How can an antibody grip a surface where charged and oily groups lie side by side? Carboxylates give up their water only at a cost and need polar partners in return, while nonpolar side chains need a close-fitting cover. The site considered here, on a DUF7572 domain-containing protein from an unclassified Rhodococcus, presents both.

Target sequence: MPTATLIEESMSWWQPGTNLYRLSKPLDGHEWIAISVPQNAYDSDATVHPSTAYGASVADHDGNGLVPLRRYPDLTHAETLLAIGYEVTDGTYS

Starting antibody variable domains: VH: EVKLLESGPGLVQPSQTLSLTCTVSGFSDPLSSASWVRQPPGKGLEWIAAIYRYGKTEYNSALKSRLSINRDTSKSQVFLKMNSLQTEDTAIYFCTRKNIKTSYIYWGPGTMVTVSS VL: DIQMTQSPPSLSASLGDKVTITCQASQDIVMLLAWYQQKPGKAPRQLIRYASPLSLGTPSRFSGSGSGRDFSFSISNVASEDIASYYCLQSDNGYTFGAGTKLEIK

Modelled complex:
């Protein structure tokens, strides 16, 4: 099963609750993704966006950097990774 | 210990509105997502409605015009209303709640609703 | 709407058998499939979420696999307490249960 490794937690230049992951197998051609889970917003969807290795947003292959690759109404970061077919990795770097 | 309990009218007549309440105890997350699932006697499970952490709702498309799901987070209660009841709406109605930390789904024991003239 | 075709509708097994139940979705749901157990007269209990991870308290003799449209659920070493109906549930677009599989022990 493909893996996702947590690279950066709570990226300050994204909305709160946004983590950066590196994928062992690209999702829609993207090796890095940002997953946002709203912490206390009135829109509750988890979203998956393409990213660079250092957390900058990128456009998808249609040129739409603001449109998520995936959107799920009631998932955590870990659940979103499972839903898109990736094994959850704790992301600890020693 | 987490416990869910559905309460409702038991017996109702056709064309009336069903009102169900789900109350949770032993669970400290008043915003946990909730859903309603029904099961007609001797038949399978049918999902009806959900309300998510921040108030977004989702309904079974075949029933949507007759349904409303709401909650009162101060009382840890979730409500279901279903208008224009028919005998086919006779079922056990279950509520569910999600533990966001474990992803575990808690179920109540269900409440029987009989729609009969 | 997503339709779920669950097979078989009923199953009879001996103690210690391995049994397999399948669900097929009408469209690709990636991994958004759960498996539920409902013992007679009781509320359903989630056994498996996201196709394969076991939910809290699920014995390891239960397993799930599959992705996309085709999913399998297996019980190894079937025991008398496994007498129940089993349902798959998709959660990719709305929620749809399979029709269920009734497991009996002969």

All structures and binding effects here are computed predictions, with no experimental measurements behind them. Numbering runs sequentially along each chain. Antibody residues are marked heavy or light, and unmarked residues belong to the target. Each variant is compared with the parent sequence, the best design up to that point.

Light Tyr50, in CDR-L2, rests against Glu79, Leu82 and Ala83 on a target helix. What does light Y50K do?

Result: It is predicted to weaken binding sharply, and no reliable bound arrangement emerges. Lysine could in principle pair with Glu79, but its thin, charged side chain probably covers Leu82 and Ala83 much less well than a ring.

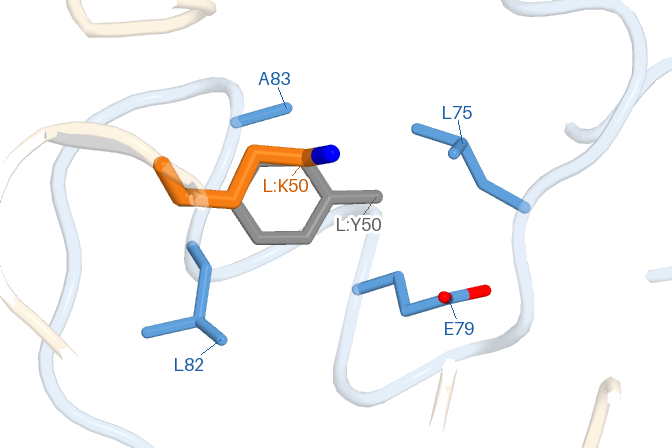
Light Y50K laid onto the parent's pose near Glu79, Leu82 and Ala83, with the old side chain gray, the new one orange and target residues blue. These views use one predicted model apiece and draw its polar contacts as dashes; the text goes by what most predictions agree on, which may be fewer bonds.

Heavy Arg53 in CDR-H2 only grazes Asp74, while heavy Ile100 in CDR-H3 lies against Thr76. How does heavy R53I/I100V fare?

Result: The variant ranks far lower, and the model cannot place it with confidence. Losing a positive charge near Asp74 or shortening the side chain over Thr76 could be responsible, and the pair does not separate these effects.

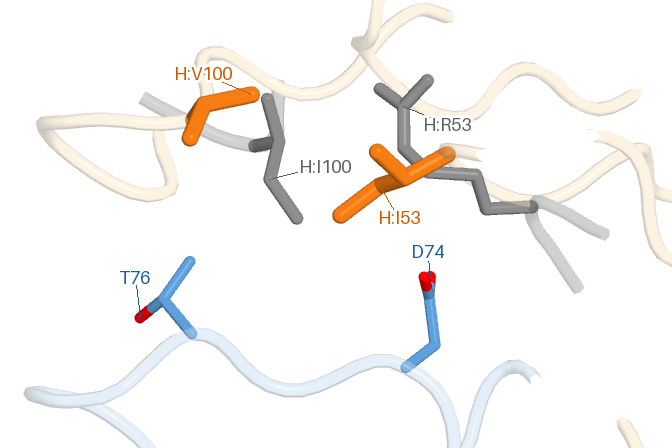
Heavy R53I/I100V, with Asp74 and Thr76.

Heavy Tyr54 in CDR-H2 lies along a target loop, touching Gln39, Asn40, Ala41 and Ser44. What happens when heavy Y54F removes its hydroxyl?

Result: The ranking is essentially unchanged, and the parent sequence stays. Phenylalanine keeps Gln39, Asn40 and Ala41 and exchanges Ser44 for Pro38, which suggests that the hydroxyl contributes little.

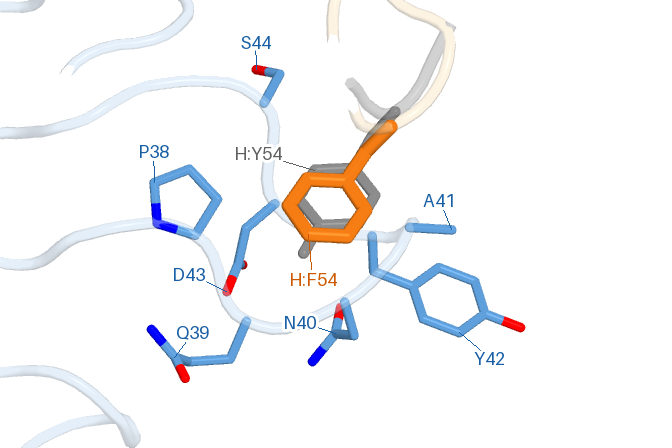
Heavy Y54F beside the loop from Pro38 to Ser44.

Heavy Ser33 in CDR-H1 hydrogen-bonds to Asp74, and heavy Lys56 in CDR-H2 forms a salt bridge with Asp45. What follows from heavy S33R/K56N?

Result: This is expected to be a much weaker binder, with no dependable pose. Neutral asparagine cannot replace the salt bridge, and arginine needs far more room than serine, so either substitution might account for the drop.

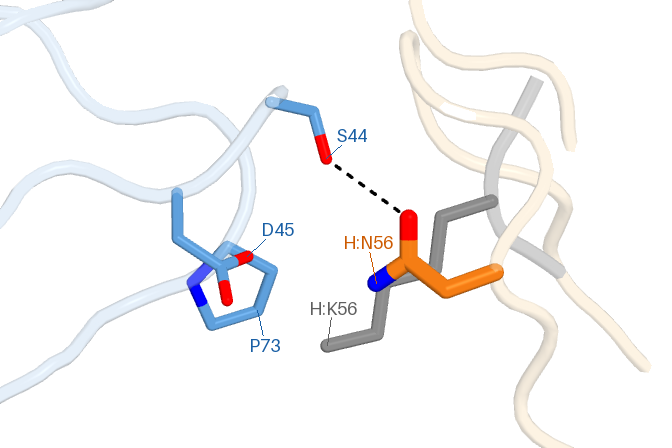
Heavy K56N, with Ser44, Asp45 and Pro73.

Heavy Arg53 makes only its glancing contact with Asp74. What is the effect of heavy R53Y alone?

Result: It is expected to hurt badly, leaving the bound position uncertain. So faint a contact does not explain the loss. Arginine may attract the acidic surface from a distance or support the shape of CDR-H2, and either role would also fit the poor showing of the variant containing heavy R53I.

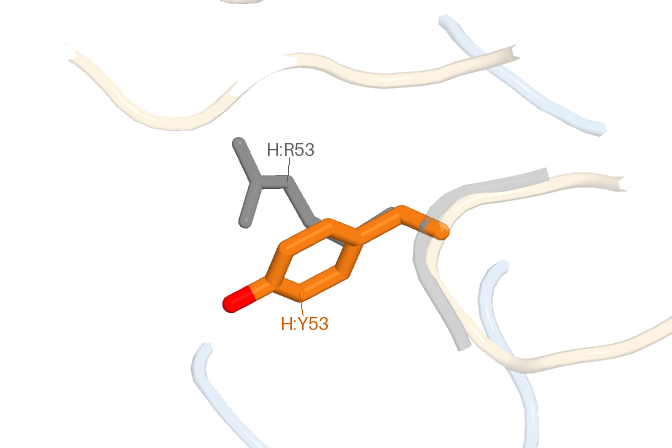
Heavy R53Y laid onto the parent's pose, with no target residue near enough to draw.

Light Leu32 in CDR-L1 sits against Tyr72 and Ala83. How does light L32G, which removes the side chain, compare?

Result: The variant falls far below the parent sequence in rank and yields no trustworthy complex. Glycine probably leaves a gap where leucine fills nonpolar space, and it may also loosen the loop.

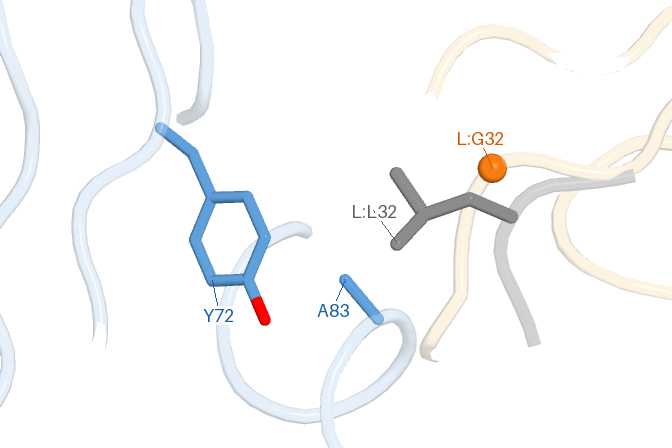
Light L32G laid onto the parent's pose, with Tyr72 and Ala83.

Light Tyr50 contacts Glu79, Leu82 and Ala83. What does light Y50F make of this patch?

Result: It is predicted to strengthen binding, and the variant becomes the parent sequence. Phenylalanine retains those contacts and adds Leu75. Taken with the lysine result, this suggests that the patch suits a nonpolar ring, with no hydroxyl to strip of water on burial.

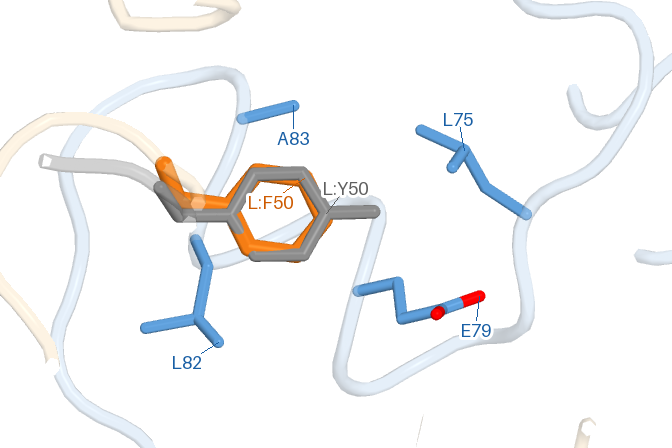
Light Y50F among Leu75, Glu79, Leu82 and Ala83.

Heavy Ser33 donates a hydrogen bond to Asp74, whereas heavy Lys101 in CDR-H3 has no lasting contact with the target. How does heavy S33P/K101R rank?

Result: It ranks lower and is set aside. Proline hardly reaches Asp74, and the new arginine finds no steady partner. The lost hydrogen bond or proline's backbone constraint is a plausible cause, though neither substitution is tested alone.

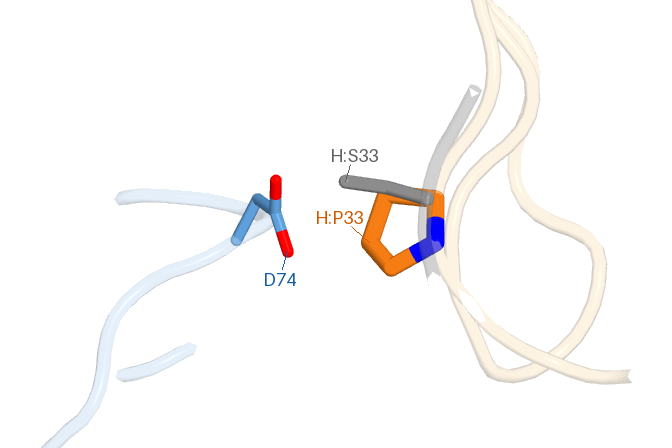
Heavy S33P beside Asp74.

Heavy Lys98 in CDR-H3 forms salt bridges with Asp74 and Glu79 and hydrogen-bonds to the Asp74 backbone. Light Val30 in CDR-L1 touches Ile84. What comes of heavy K98R/light V30E?

Result: The pair is expected to help, and both substitutions enter the parent sequence. Arginine preserves the lysine's interactions, and its broad guanidinium group may span the carboxylates more easily. Glutamate trades the Ile84 contact for a salt bridge with Arg70 and a hydrogen bond to Tyr72. Light Arg49, a framework residue, also gains a salt bridge with Glu79. Better charge matching probably underlies the gain, but neither substitution can claim it alone.

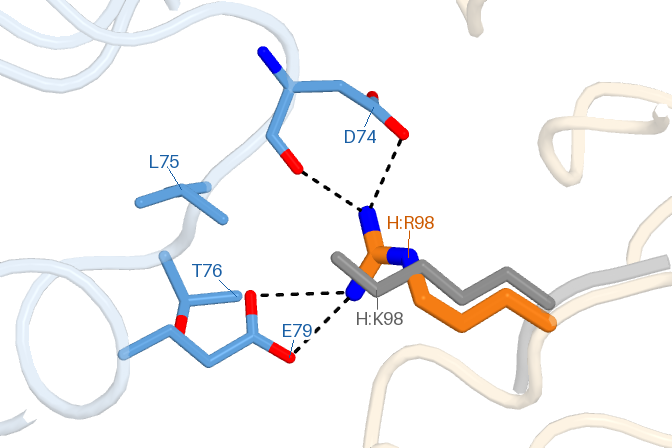
Heavy K98R, with Asp74, Leu75, Thr76 and Glu79.

Heavy Lys101 has no steady partner on the target. What does reversing its charge with heavy K101E do?

Result: Predicted binding stays about level, so lysine remains. Glutamate makes no lasting contact either, suggesting that this position lies outside the working interface.

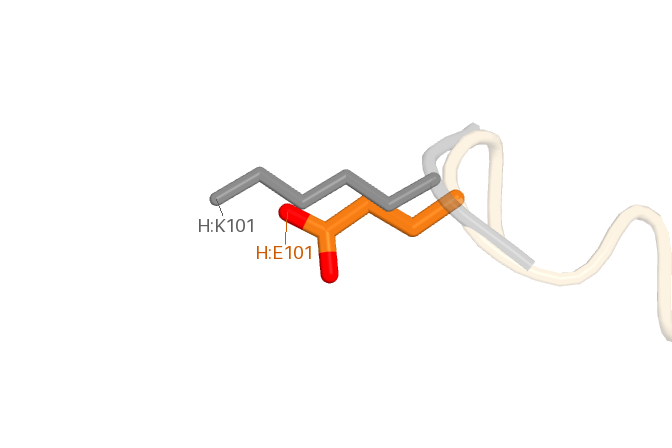
Heavy K101E, with no target residue close enough to show.

In the current parent sequence, heavy Tyr54 lies against Pro38, Gln39 and Asn40. What is the effect of heavy Y54I?

Result: This variant is expected to be a weaker binder and is dropped. Isoleucine touches Ala41, Asp43 and Ser44 instead, and light Phe50 loses Leu75. A side chain that branches close to the backbone may follow this loop less well than tyrosine or phenylalanine does.

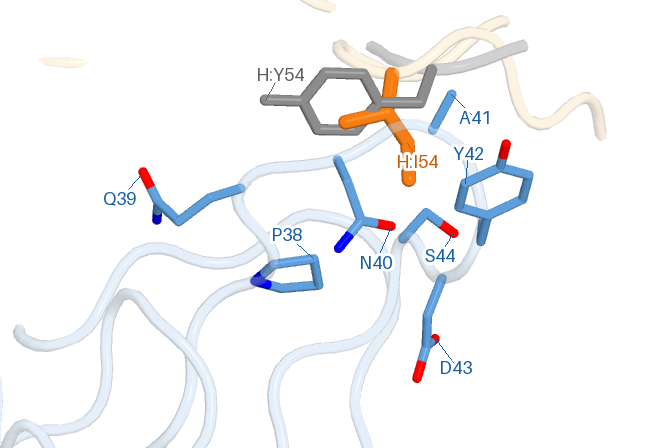
Heavy Y54I along the loop from Pro38 to Ser44.

With heavy Ser33 bonded to Asp74 and heavy Tyr54 against Pro38, Gln39 and Asn40, how does heavy S33R/Y54L compare?

Result: It ranks about the same, and the parent sequence is kept. The new arginine forms a salt bridge with Asp74 and a hydrogen bond to its backbone, while leucine touches Pro38, Asn40 and Ala41. The heavy Arg53 backbone also bonds to Asp74, but light Arg49 loses Glu79 and light Phe50 loses Leu75, so gains and losses may cancel. That heavy S33R is tolerated here casts suspicion on heavy K56N in the earlier pair, although the backgrounds differ.

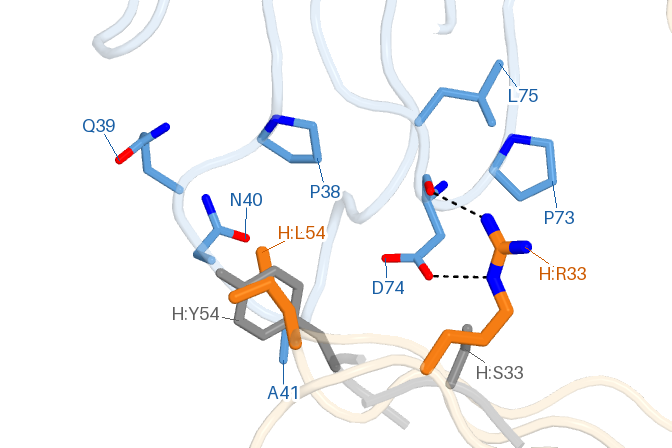
Heavy S33R/Y54L, with Pro38 to Ala41 and Pro73 to Leu75.

Heavy Ile100 rests on Thr76. Light Met31 in CDR-L1 lies against Ala83 and shares a backbone-to-backbone hydrogen bond with it. What does heavy I100R/light M31F do?

Result: Together they are predicted to strengthen binding, and both are carried forward. Arginine keeps Thr76 and adds a salt bridge with Asp74. Phenylalanine keeps both interactions with Ala83 and extends over Ile84 and Gly85. The heavy Arg53 backbone gains a hydrogen bond to Asp74, while heavy Ser33 loses its own and light Phe50 slips off Leu75. The added charge pair and wider nonpolar cover probably outweigh these losses, in unknown shares.

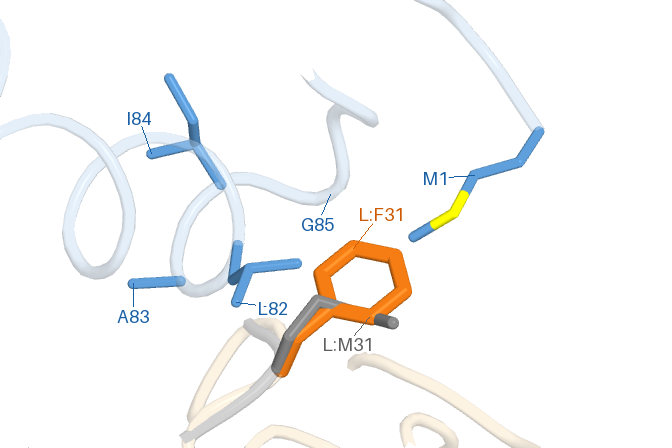
Light M31F, with Leu82, Ala83, Ile84 and Gly85.

Light Phe50 covers Glu79, Leu82 and Ala83, and light Asp92 in CDR-L3 just brushes Tyr72. How does light F50K/D92L fare?

Result: The combination is expected to hurt severely, and no credible pose is found. Lysine alone at light position 50 already ranks far below tyrosine, so losing the ring could be explanation enough. The effect of light D92L remains unknown.

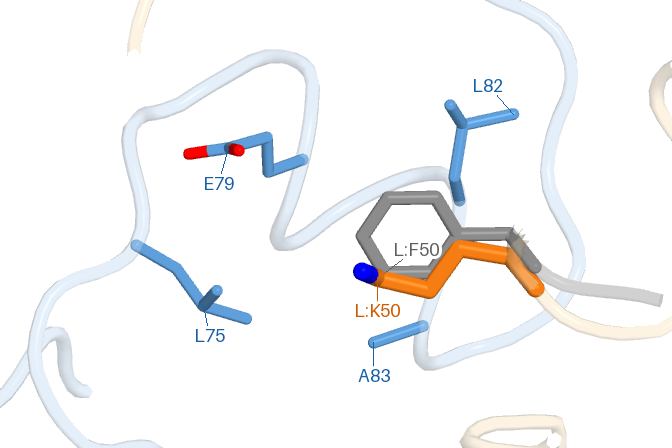
Light F50K near Leu75, Glu79, Leu82 and Ala83.

Heavy Thr102 in CDR-H3 makes no persistent contact with the target. What happens with heavy T102L?

Result: The rank hardly moves, and threonine stays. Leucine has no steady partner either. Elsewhere, heavy Ser33 regains its bond to Asp74, heavy Arg98 settles against Asp74 and light Phe50 touches Leu75 again, all without an evident predicted benefit.

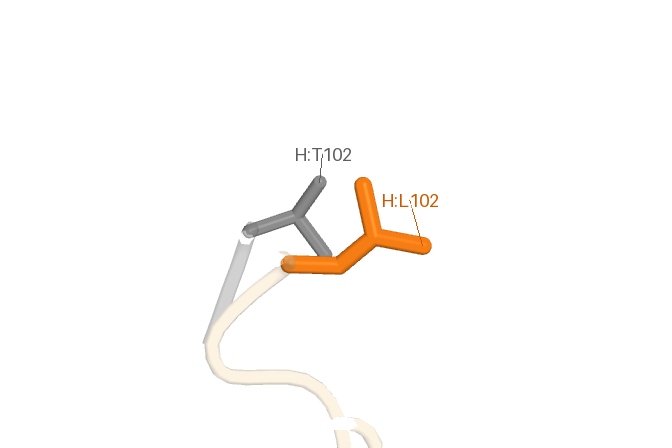
Heavy T102L, with no target residue within drawing range.

Heavy Lys101 still lacks a stable partner, in a parent sequence that now carries heavy Arg100 beside it. What does heavy K101E do in this setting?

Result: No appreciable change in binding is predicted, and the substitution is not adopted. Glutamate again makes no steady contact, consistent with a position that is indifferent to charge.

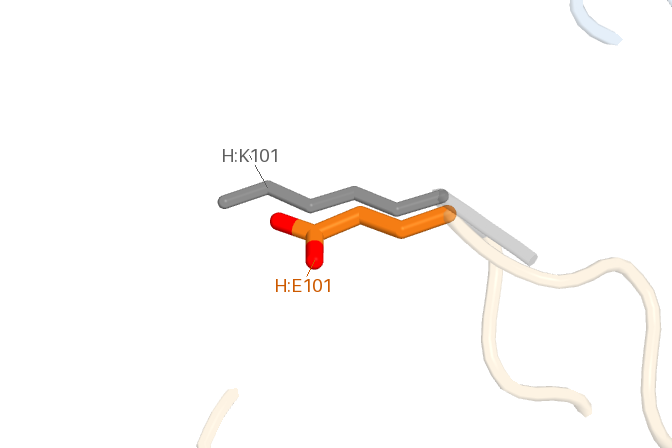
Heavy K101E on the updated parent, with no target residue near enough to appear.

The best design overall carries heavy K98R/I100R and light V30E/M31F/Y50F. It ranks far higher than the starting antibody, and its interface is predicted with confidence.

Final sequence: VH: EVKLLESGPGLVQPSQTLSLTCTVSGFSDPLSSASWVRQPPGKGLEWIAAIYRYGKTEYNSALKSRLSINRDTSKSQVFLKMNSLQTEDTAIYFCTRRNRKTSYIYWGPGTMVTVSS VL: DIQMTQSPPSLSASLGDKVTITCQASQDIEFLLAWYQQKPGKAPRQLIRFASPLSLGTPSRFSGSGSGRDFSFSISNVASEDIASYYCLQSDNGYTFGAGTKLEIK

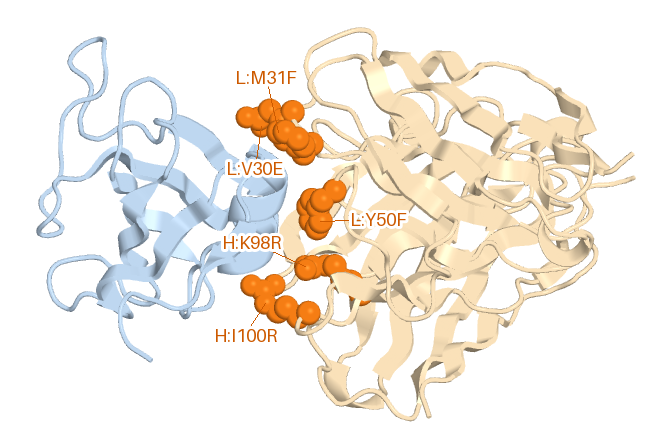
The final complex, with the target pale blue, the antibody pale orange and the side chains that differ from the start as orange spheres.

For this target, the predictions favor positive charge and hydrogen-bond donors around the acidic residues. Heavy Arg98 and Arg100 meet Asp74, heavy Arg98, heavy Ser103 and light Arg49 meet Glu79, and heavy Lys56 meets Asp45. Arg70 offers the opposite pairing, supplied by light Glu30. The nonpolar surface suits substantial hydrophobic side chains: light Phe50 over Leu82 and Ala83, light Phe31 over Ala83 to Gly85, and light Leu32 against Tyr72 and Ala83. Heavy Tyr52 covers Pro73 and Asp74, and either tyrosine or phenylalanine at heavy 54 fits the loop around Asn40.

The predictions argue against lysine at light 50, glycine at light 32, isoleucine at heavy 54 and replacing heavy Arg53, despite its sparse contacts. Proline at heavy 33 and asparagine at heavy 56 are suspect, though tested only in pairs. The substitutions tried alone at heavy 101 and 102 offer no predicted gain.